# An antibody Fv against a Cellulosimicrobium DUF4031 protein

The binder covers a face of the DUF4031 domain-containing protein from Cellulosimicrobium made of short helices, connecting loops and a few strand residues. Every structure and effect here is predicted; none is measured.

Target: MTVLIDPPAWPAHGTLFSHLVSDASLAELHAFAASIGVSPRAFDLDHYDVAAERYDVAVAAGAVPVGGRELARRLGASGLRVPG

Starting Fv: VH: DVQLQESGPSLVKPSQTLSLTCSVTGDFNPYDDYSWIRKFPGNRLEYMGYVYLKGKTGYNPSLKSRISITRDTSKNQYYLDLNSVTTEDTATYYCANDNDFYWGQGTLVTVSA VL: DIVLTQSPATLSVTPGNSVSLSCRASQSVDYLLHWYQQKSHESPRLLIKAVSLRASGIPSRFSGSGSGTDFTLSINSVETEDFGMYFCQQALEDPYTFGGGTKLEIK

Predicted starting complex, target first:
Amino acid sequence: MTVLIDPPAWPAHGTLFSHLVSDASLAELHAFAASIGVSPRAFDLDHYDVAAERYDVAVAAGAVPVGGRELARRLGASGLRVPG
Amino acid sequence: DVQLQESGPSLVKPSQTLSLTCSVTGDFNPYDDYSWIRKFPGNRLEYMGYVYLKGKTGYNPSLKSRISITRDTSKNQYYLDLNSVTTEDTATYYCANDNDFYWGQGTLVTVSA
Amino acid sequence: DIVLTQSPATLSVTPGNSVSLSCRASQSVDYLLHWYQQKSHESPRLLIKAVSLRASGIPSRFSGSGSGTDFTLSINSVETEDFGMYFCQQALEDPYTFGGGTKLEIK
Repeated sequence: MTVLIDPPAWPAHGTLFSHLVSDASLAELHAFAASIGVSPRAFDLDHYDVAAERYDVAVAAGAVPVGGRELARRLGASGLRVPG
Repeated sequence: DVQLQESGPSLVKPSQTLSLTCSVTGDFNPYDDYSWIRKFPGNRLEYMGYVYLKGKTGYNPSLKSRISITRDTSKNQYYLDLNSVTTEDTATYYCANDNDFYWGQGTLVTVSA
Repeated sequence: DIVLTQSPATLSVTPGNSVSLSCRASQSVDYLLHWYQQKSHESPRLLIKAVSLRASGIPSRFSGSGSGTDFTLSINSVETEDFGMYFCQQALEDPYTFGGGTKLEIK
């Protein structure tokens, strides 16, 4: 049961964003996002969009840094991925 | 820490527009949501709506086209406009940060003739 | 809209005793359930976020639990400063909604 985050690399809203996912449950993901002050409005089906300003807070709170391809692979393997 | 303070009139006549300002001081984060919530007599709380990144808003359907929530990031201020008020809009109005759950002190607005 | 039903409406307790406050949701809120305390003439204060996570500065006598649609705020050894209103709030679906509140008062 792990919350994962990729590097802030996605340009949006004048900053860079990461994706925050769980490899186990959306409930774990929601609880984690709330713990680090990430808005519920940043949730998109199977992940949260996290602005670069909160990346270090997420890692300090226990999110495991992985690359974007690894994040996508582990999200897929968890069964939580919602195809777009 | 972040402090929020509501300001505006305490008395508004029916059919007028209620306009309130939320002033935010301290360690503000421009990527946070700010919302307006009101408490009616009898302790019922109602989430009125929010403003998010780039002025994106979401409003409680019960308020439909009567509500407008806007922001001025250069002043770190958030605004509520509620049109065509009636006595049923009498409430204590709060602004809040939805990310870290800070609330203002609240301001009582009475709607009466 | 997701309806949150809090019970009891009023809870009378002698300081030192423990209490539990109930919040029931009309549908699952996926752990986006928060608890607030509001004392007379004050703004709401966050106690618990995401079912069970105590907010900064909140004493350990406050705890939250539950899942699905049934949630509980527990206060162990109630102190005189704990009297006031308690609200639950869901933040899964817009519009966010609040419970009707439980008044905690001295017996």

Numbering is sequential along each chain. Binder residues are marked heavy or light, and unmarked ones are the target's. Each design is compared with the template, the best design so far.

## The CDRs and light framework

The first design carries heavy D98E/D100W in CDR-H3 and light K49H in the framework. The starting Fv has no reliable pose, so the old residues have no assignable contacts. When it comes to these mutations, predicted binding gets worse. The pose stays uncertain, leaving the cause open.

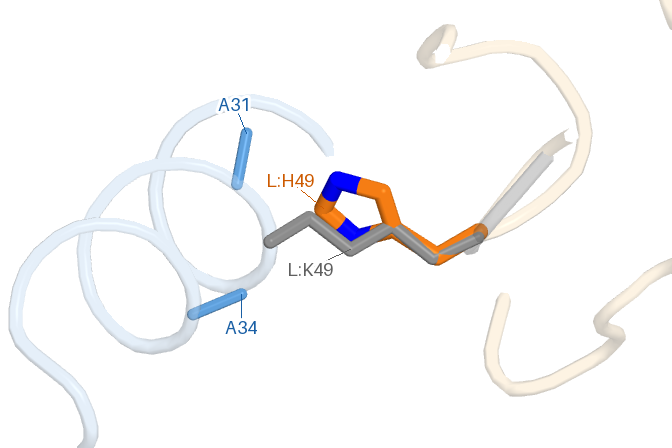
Light K49H near A31 and A34, with the old binder laid onto the new pose (old side chain gray, new orange, target blue). The close-ups each come from a single predicted structure, whose polar contacts are dashed; the text goes by what most predictions agree on, which may be fewer bonds.

A change is made to the binder: light Y96W, at a CDR-L3 tyrosine with no known partner. The predicted outcome for binding is essentially no change. The larger ring alone does not settle the pose.

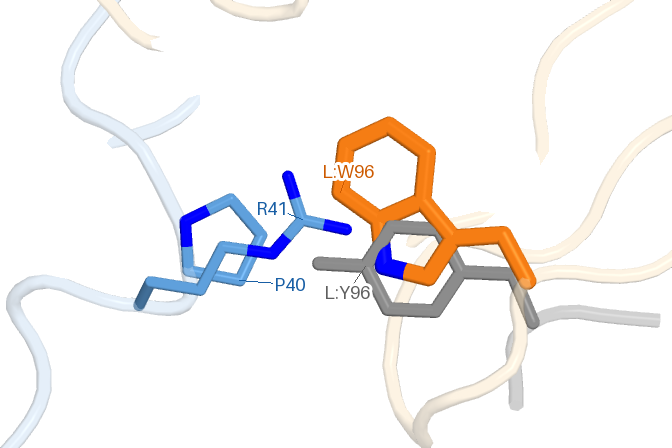
Light Y96W with P40 and R41.

Heavy N29Y/N99F and light Y31L replace CDR residues whose contacts are likewise unknown. Carrying them, the binder is expected to attach less firmly. No dependable interface emerges to explain why.

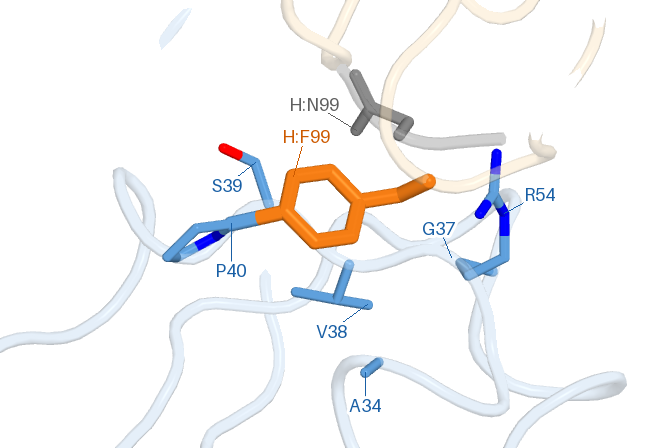
Heavy N99F with A34, the G37 to P40 stretch and R54.

Heavy K54E in CDR-H2 now joins light Y96W, neither old residue having a defined contact. Here, computed binding stays about where it was. Heavy E54 hydrogen-bonds to H13 and rests against it, while light W96 lies on P40 and R41. These contacts bring no clear gain, so the starting Fv remains the template.

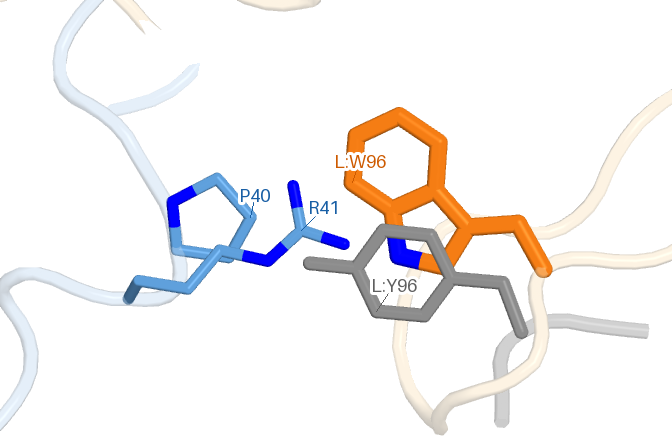
Light Y96W beside P40 and R41.

The next change is light D30T, removing a CDR-L1 charge with no established partner. The predicted outcome is a decline, with a pose too uncertain to interpret.

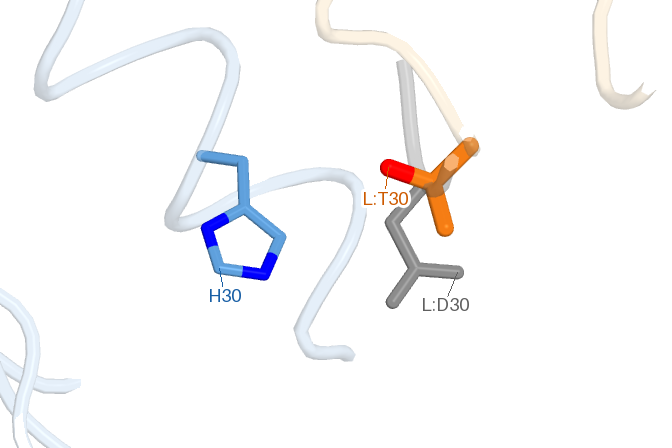
Light D30T near H30.

Heavy K54R and light D30E/L53F enlarge side chains that also lack a reliable placement. With them, the binder is modelled to attach less firmly. The pose is again unresolved, and the template stands.

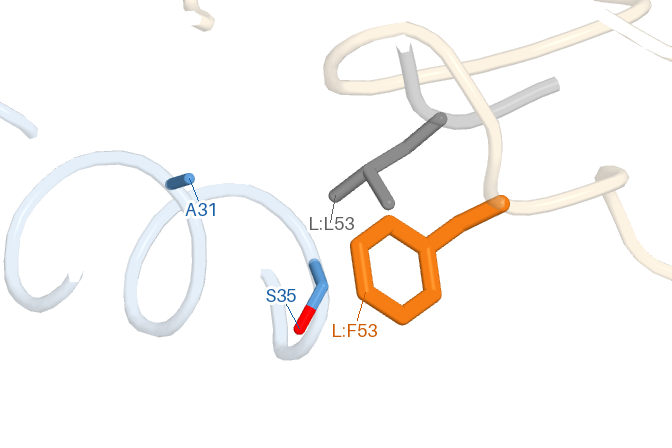
Light L53F with A31 and S35.

## Around P40 and R41

Heavy K54P is combined with light D94E/Y96W, again at positions without defined contacts. For this design, predicted binding gets better, and it becomes the template. Light E94 forms a salt bridge with R41, light W96 lies on P40 and R41, and heavy P54 makes no consistent contact. Glutamate's extra reach plausibly suits the arginine, and proline may stiffen CDR-H2. The tryptophan was neutral alone, and no single mutation can take the credit.

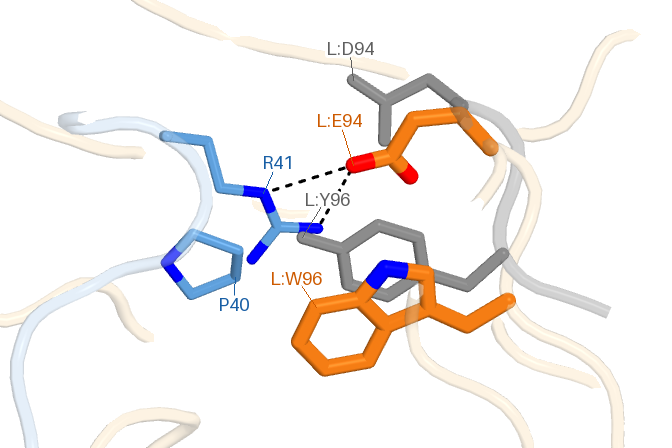
Light D94E/Y96W with P40 and R41.

The binder next receives heavy P30S/D33L/N99D. Heavy P30 has no steady partner, heavy D33 hydrogen-bonds to S39 and pairs with R41, and heavy N99 sits against G37, hydrogen-bonding to its backbone. The predicted outcome is a steep decline, and the pose becomes unreliable. Leucine cannot make the aspartate's polar contacts, and aspartate lacks asparagine's amide donor; either loss could matter.

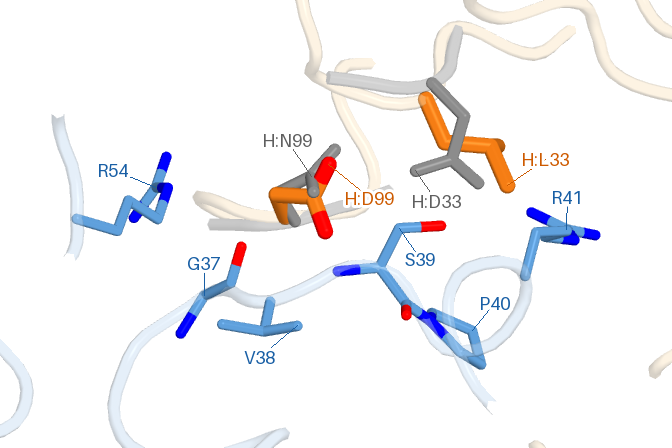
Heavy D33L/N99D laid onto the earlier pose, with G37 to R41 and R54.

Heavy Y52F removes the hydroxyl from a ring resting on R41 and A42. Carrying it, the binder is expected to attach more firmly, making this the new template. The ring keeps the same partners, although heavy Y47 loses its hydrogen bond to R41. The hydroxyl may have been costly to shield from water without a good partner.

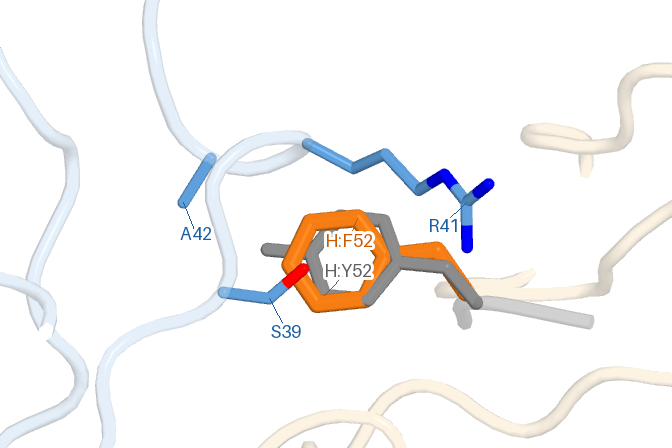
Heavy Y52F with S39, R41 and A42.

## The helices and the central loop

Heavy N29S alters a residue that only grazes E53 and R54, and light Y31S removes a ring lying on A27 and A31. With this pair, computed binding gets better, and both mutations enter the template. Heavy S29 hydrogen-bonds to E53, and light S31 still touches A27. Heavy F101 now meets P40 and light L53 meets A34, though heavy D100 loses its salt bridge with R54 and heavy D32 approaches the like-charged E53. Smaller side chains may let the Fv seat more closely.

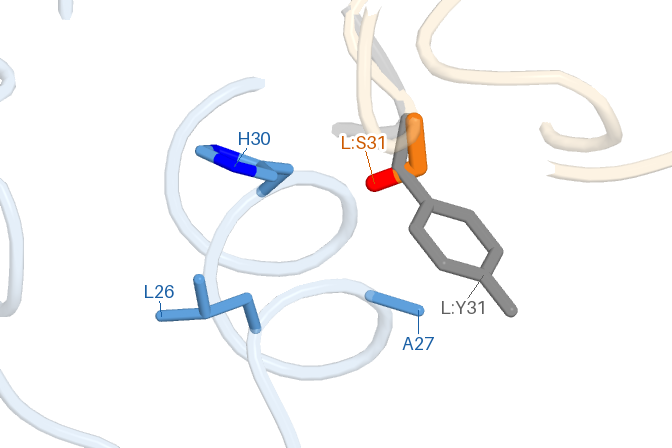
Light Y31S with L26, A27 and H30, the old binder laid onto the new pose.

A single change follows: heavy D33E, lengthening the acid that lies against S39 and R41, hydrogen-bonding to the former and pairing with the latter. The predicted outcome is a large decline. Glutamate keeps these contacts, and the heavy Y47 bond to R41 and heavy D100 bridge to R54 return. However, heavy F101 and light A91 leave P40, and light L53 leaves A34. The extra methylene probably shifts the binder off this nonpolar packing.

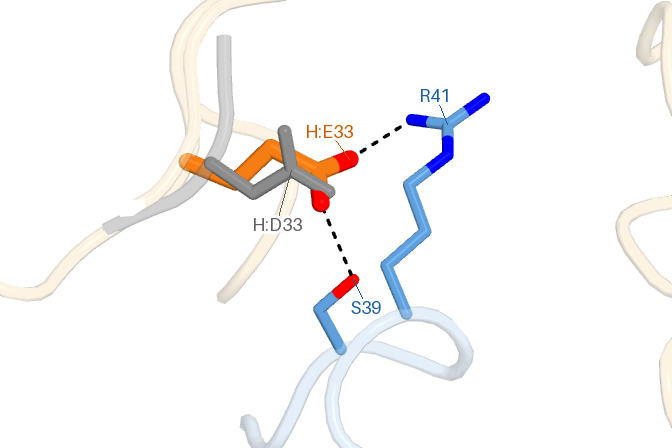
Heavy D33E with S39 and R41.

Heavy S35D/F101Y replaces a serine that brushes R41 and the ring resting on P40. So modified, the binder is predicted to attach less firmly and is set aside. Heavy D35 gains a salt bridge with R41, but heavy Y101 scarcely reaches P40, and packing loosens between heavy D33 and S39 and between heavy F52 and A42. Another acid may crowd R41, or the hydroxyl may suit the proline surface poorly.

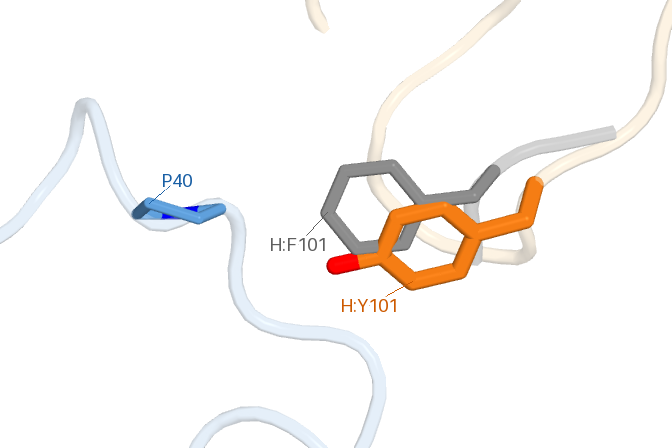
Heavy F101Y with P40.

## H13 and the light-chain flank

Heavy K56E and light V51A/E93S change residues with no steady hold on the target. When it comes to this set, predicted binding gets better, and the template takes all three. Heavy E56 settles against H13, while heavy P54 gives up the packing it had acquired there. The new light residues make no consistent contact, but light L92 now reaches F43. An acid may suit the histidine better than lysine does, though the light mutations could contribute indirectly.

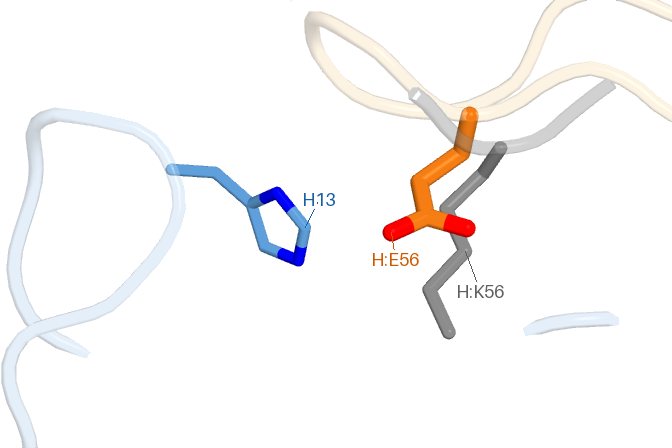
Heavy K56E with H13.

Another change is made in CDR-H2: heavy L53I/P54V. The leucine lies on H13 and F17, and the proline's backbone hydrogen-bonds to H13. The computed outcome for binding is a decline, so the template stays. Heavy I53 keeps the same partners and heavy V54 touches H13, but the backbone bond disappears. Heavy Y31 also loses its hold on H13, and heavy D33 its packing on S39. The β-branched residues may reshape the loop.

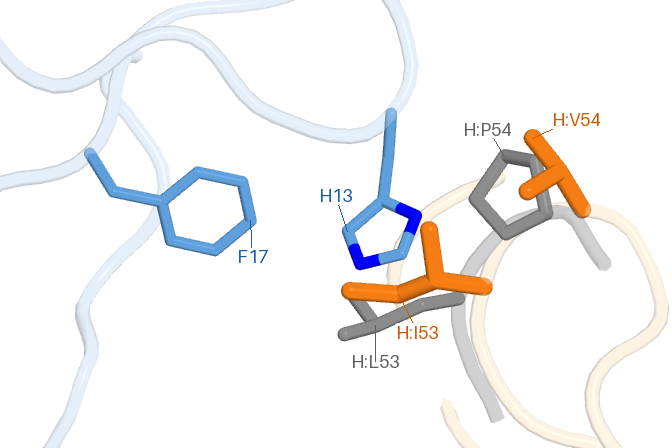
Heavy L53I/P54V with H13 and F17.

Heavy L53G and light L32V/L92P replace leucines that cover, respectively, H13 and F17, H30 and P40, and F43. Carrying these, the binder is expected to attach far less firmly. No reliable pose remains, plausibly because nonpolar contact is stripped from several places at once.

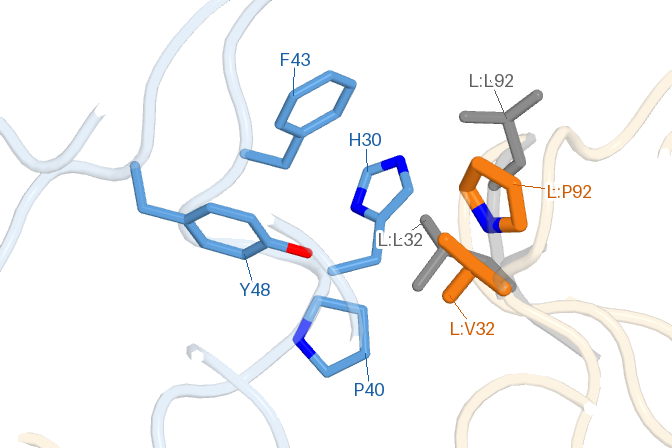
Light L32V/L92P laid onto the earlier pose, with H30, P40, F43 and Y48.

## The whole interface

The best design carries heavy N29S/Y52F/K54P/K56E and light Y31S/V51A/E93S/D94E/Y96W. It is predicted to bind far better than the starting Fv, with a confidently modelled interface.

Best design: VH: DVQLQESGPSLVKPSQTLSLTCSVTGDFSPYDDYSWIRKFPGNRLEYMGYVFLPGETGYNPSLKSRISITRDTSKNQYYLDLNSVTTEDTATYYCANDNDFYWGQGTLVTVSA VL: DIVLTQSPATLSVTPGNSVSLSCRASQSVDSLLHWYQQKSHESPRLLIKAASLRASGIPSRFSGSGSGTDFTLSINSVETEDFGMYFCQQALSEPWTFGGGTKLEIK

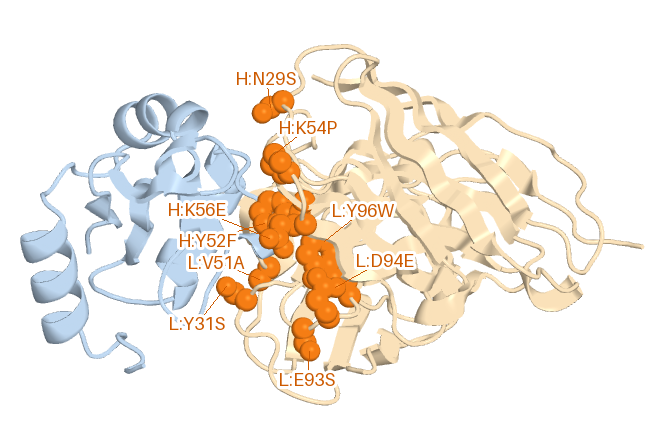
The final complex, target pale blue and binder pale orange, with side chains that differ from the start as orange spheres.

The predictions favor an interface centered on P40 and R41. The arginine takes acids at heavy D33, heavy D98 and light E94, with rings at heavy Y50, heavy F52 and light W96. P40 takes nonpolar cover from heavy F101 and light L32, A91 and W96. Around this center, the favored design sets heavy Y31, L53, P54 and E56 against H13, light L92 on F43 and light L53 on A34. Heavy S29 and N99 supply small polar groups for E53 and the G37 backbone.

The predictions argue against lengthening heavy D33 or restoring the hydroxyl on heavy F52. Less certainly, since these mutations came in groups, they disfavor trimming the interface leucines, adding β-branching at heavy 53 and 54, or trading packing on P40 for another salt bridge.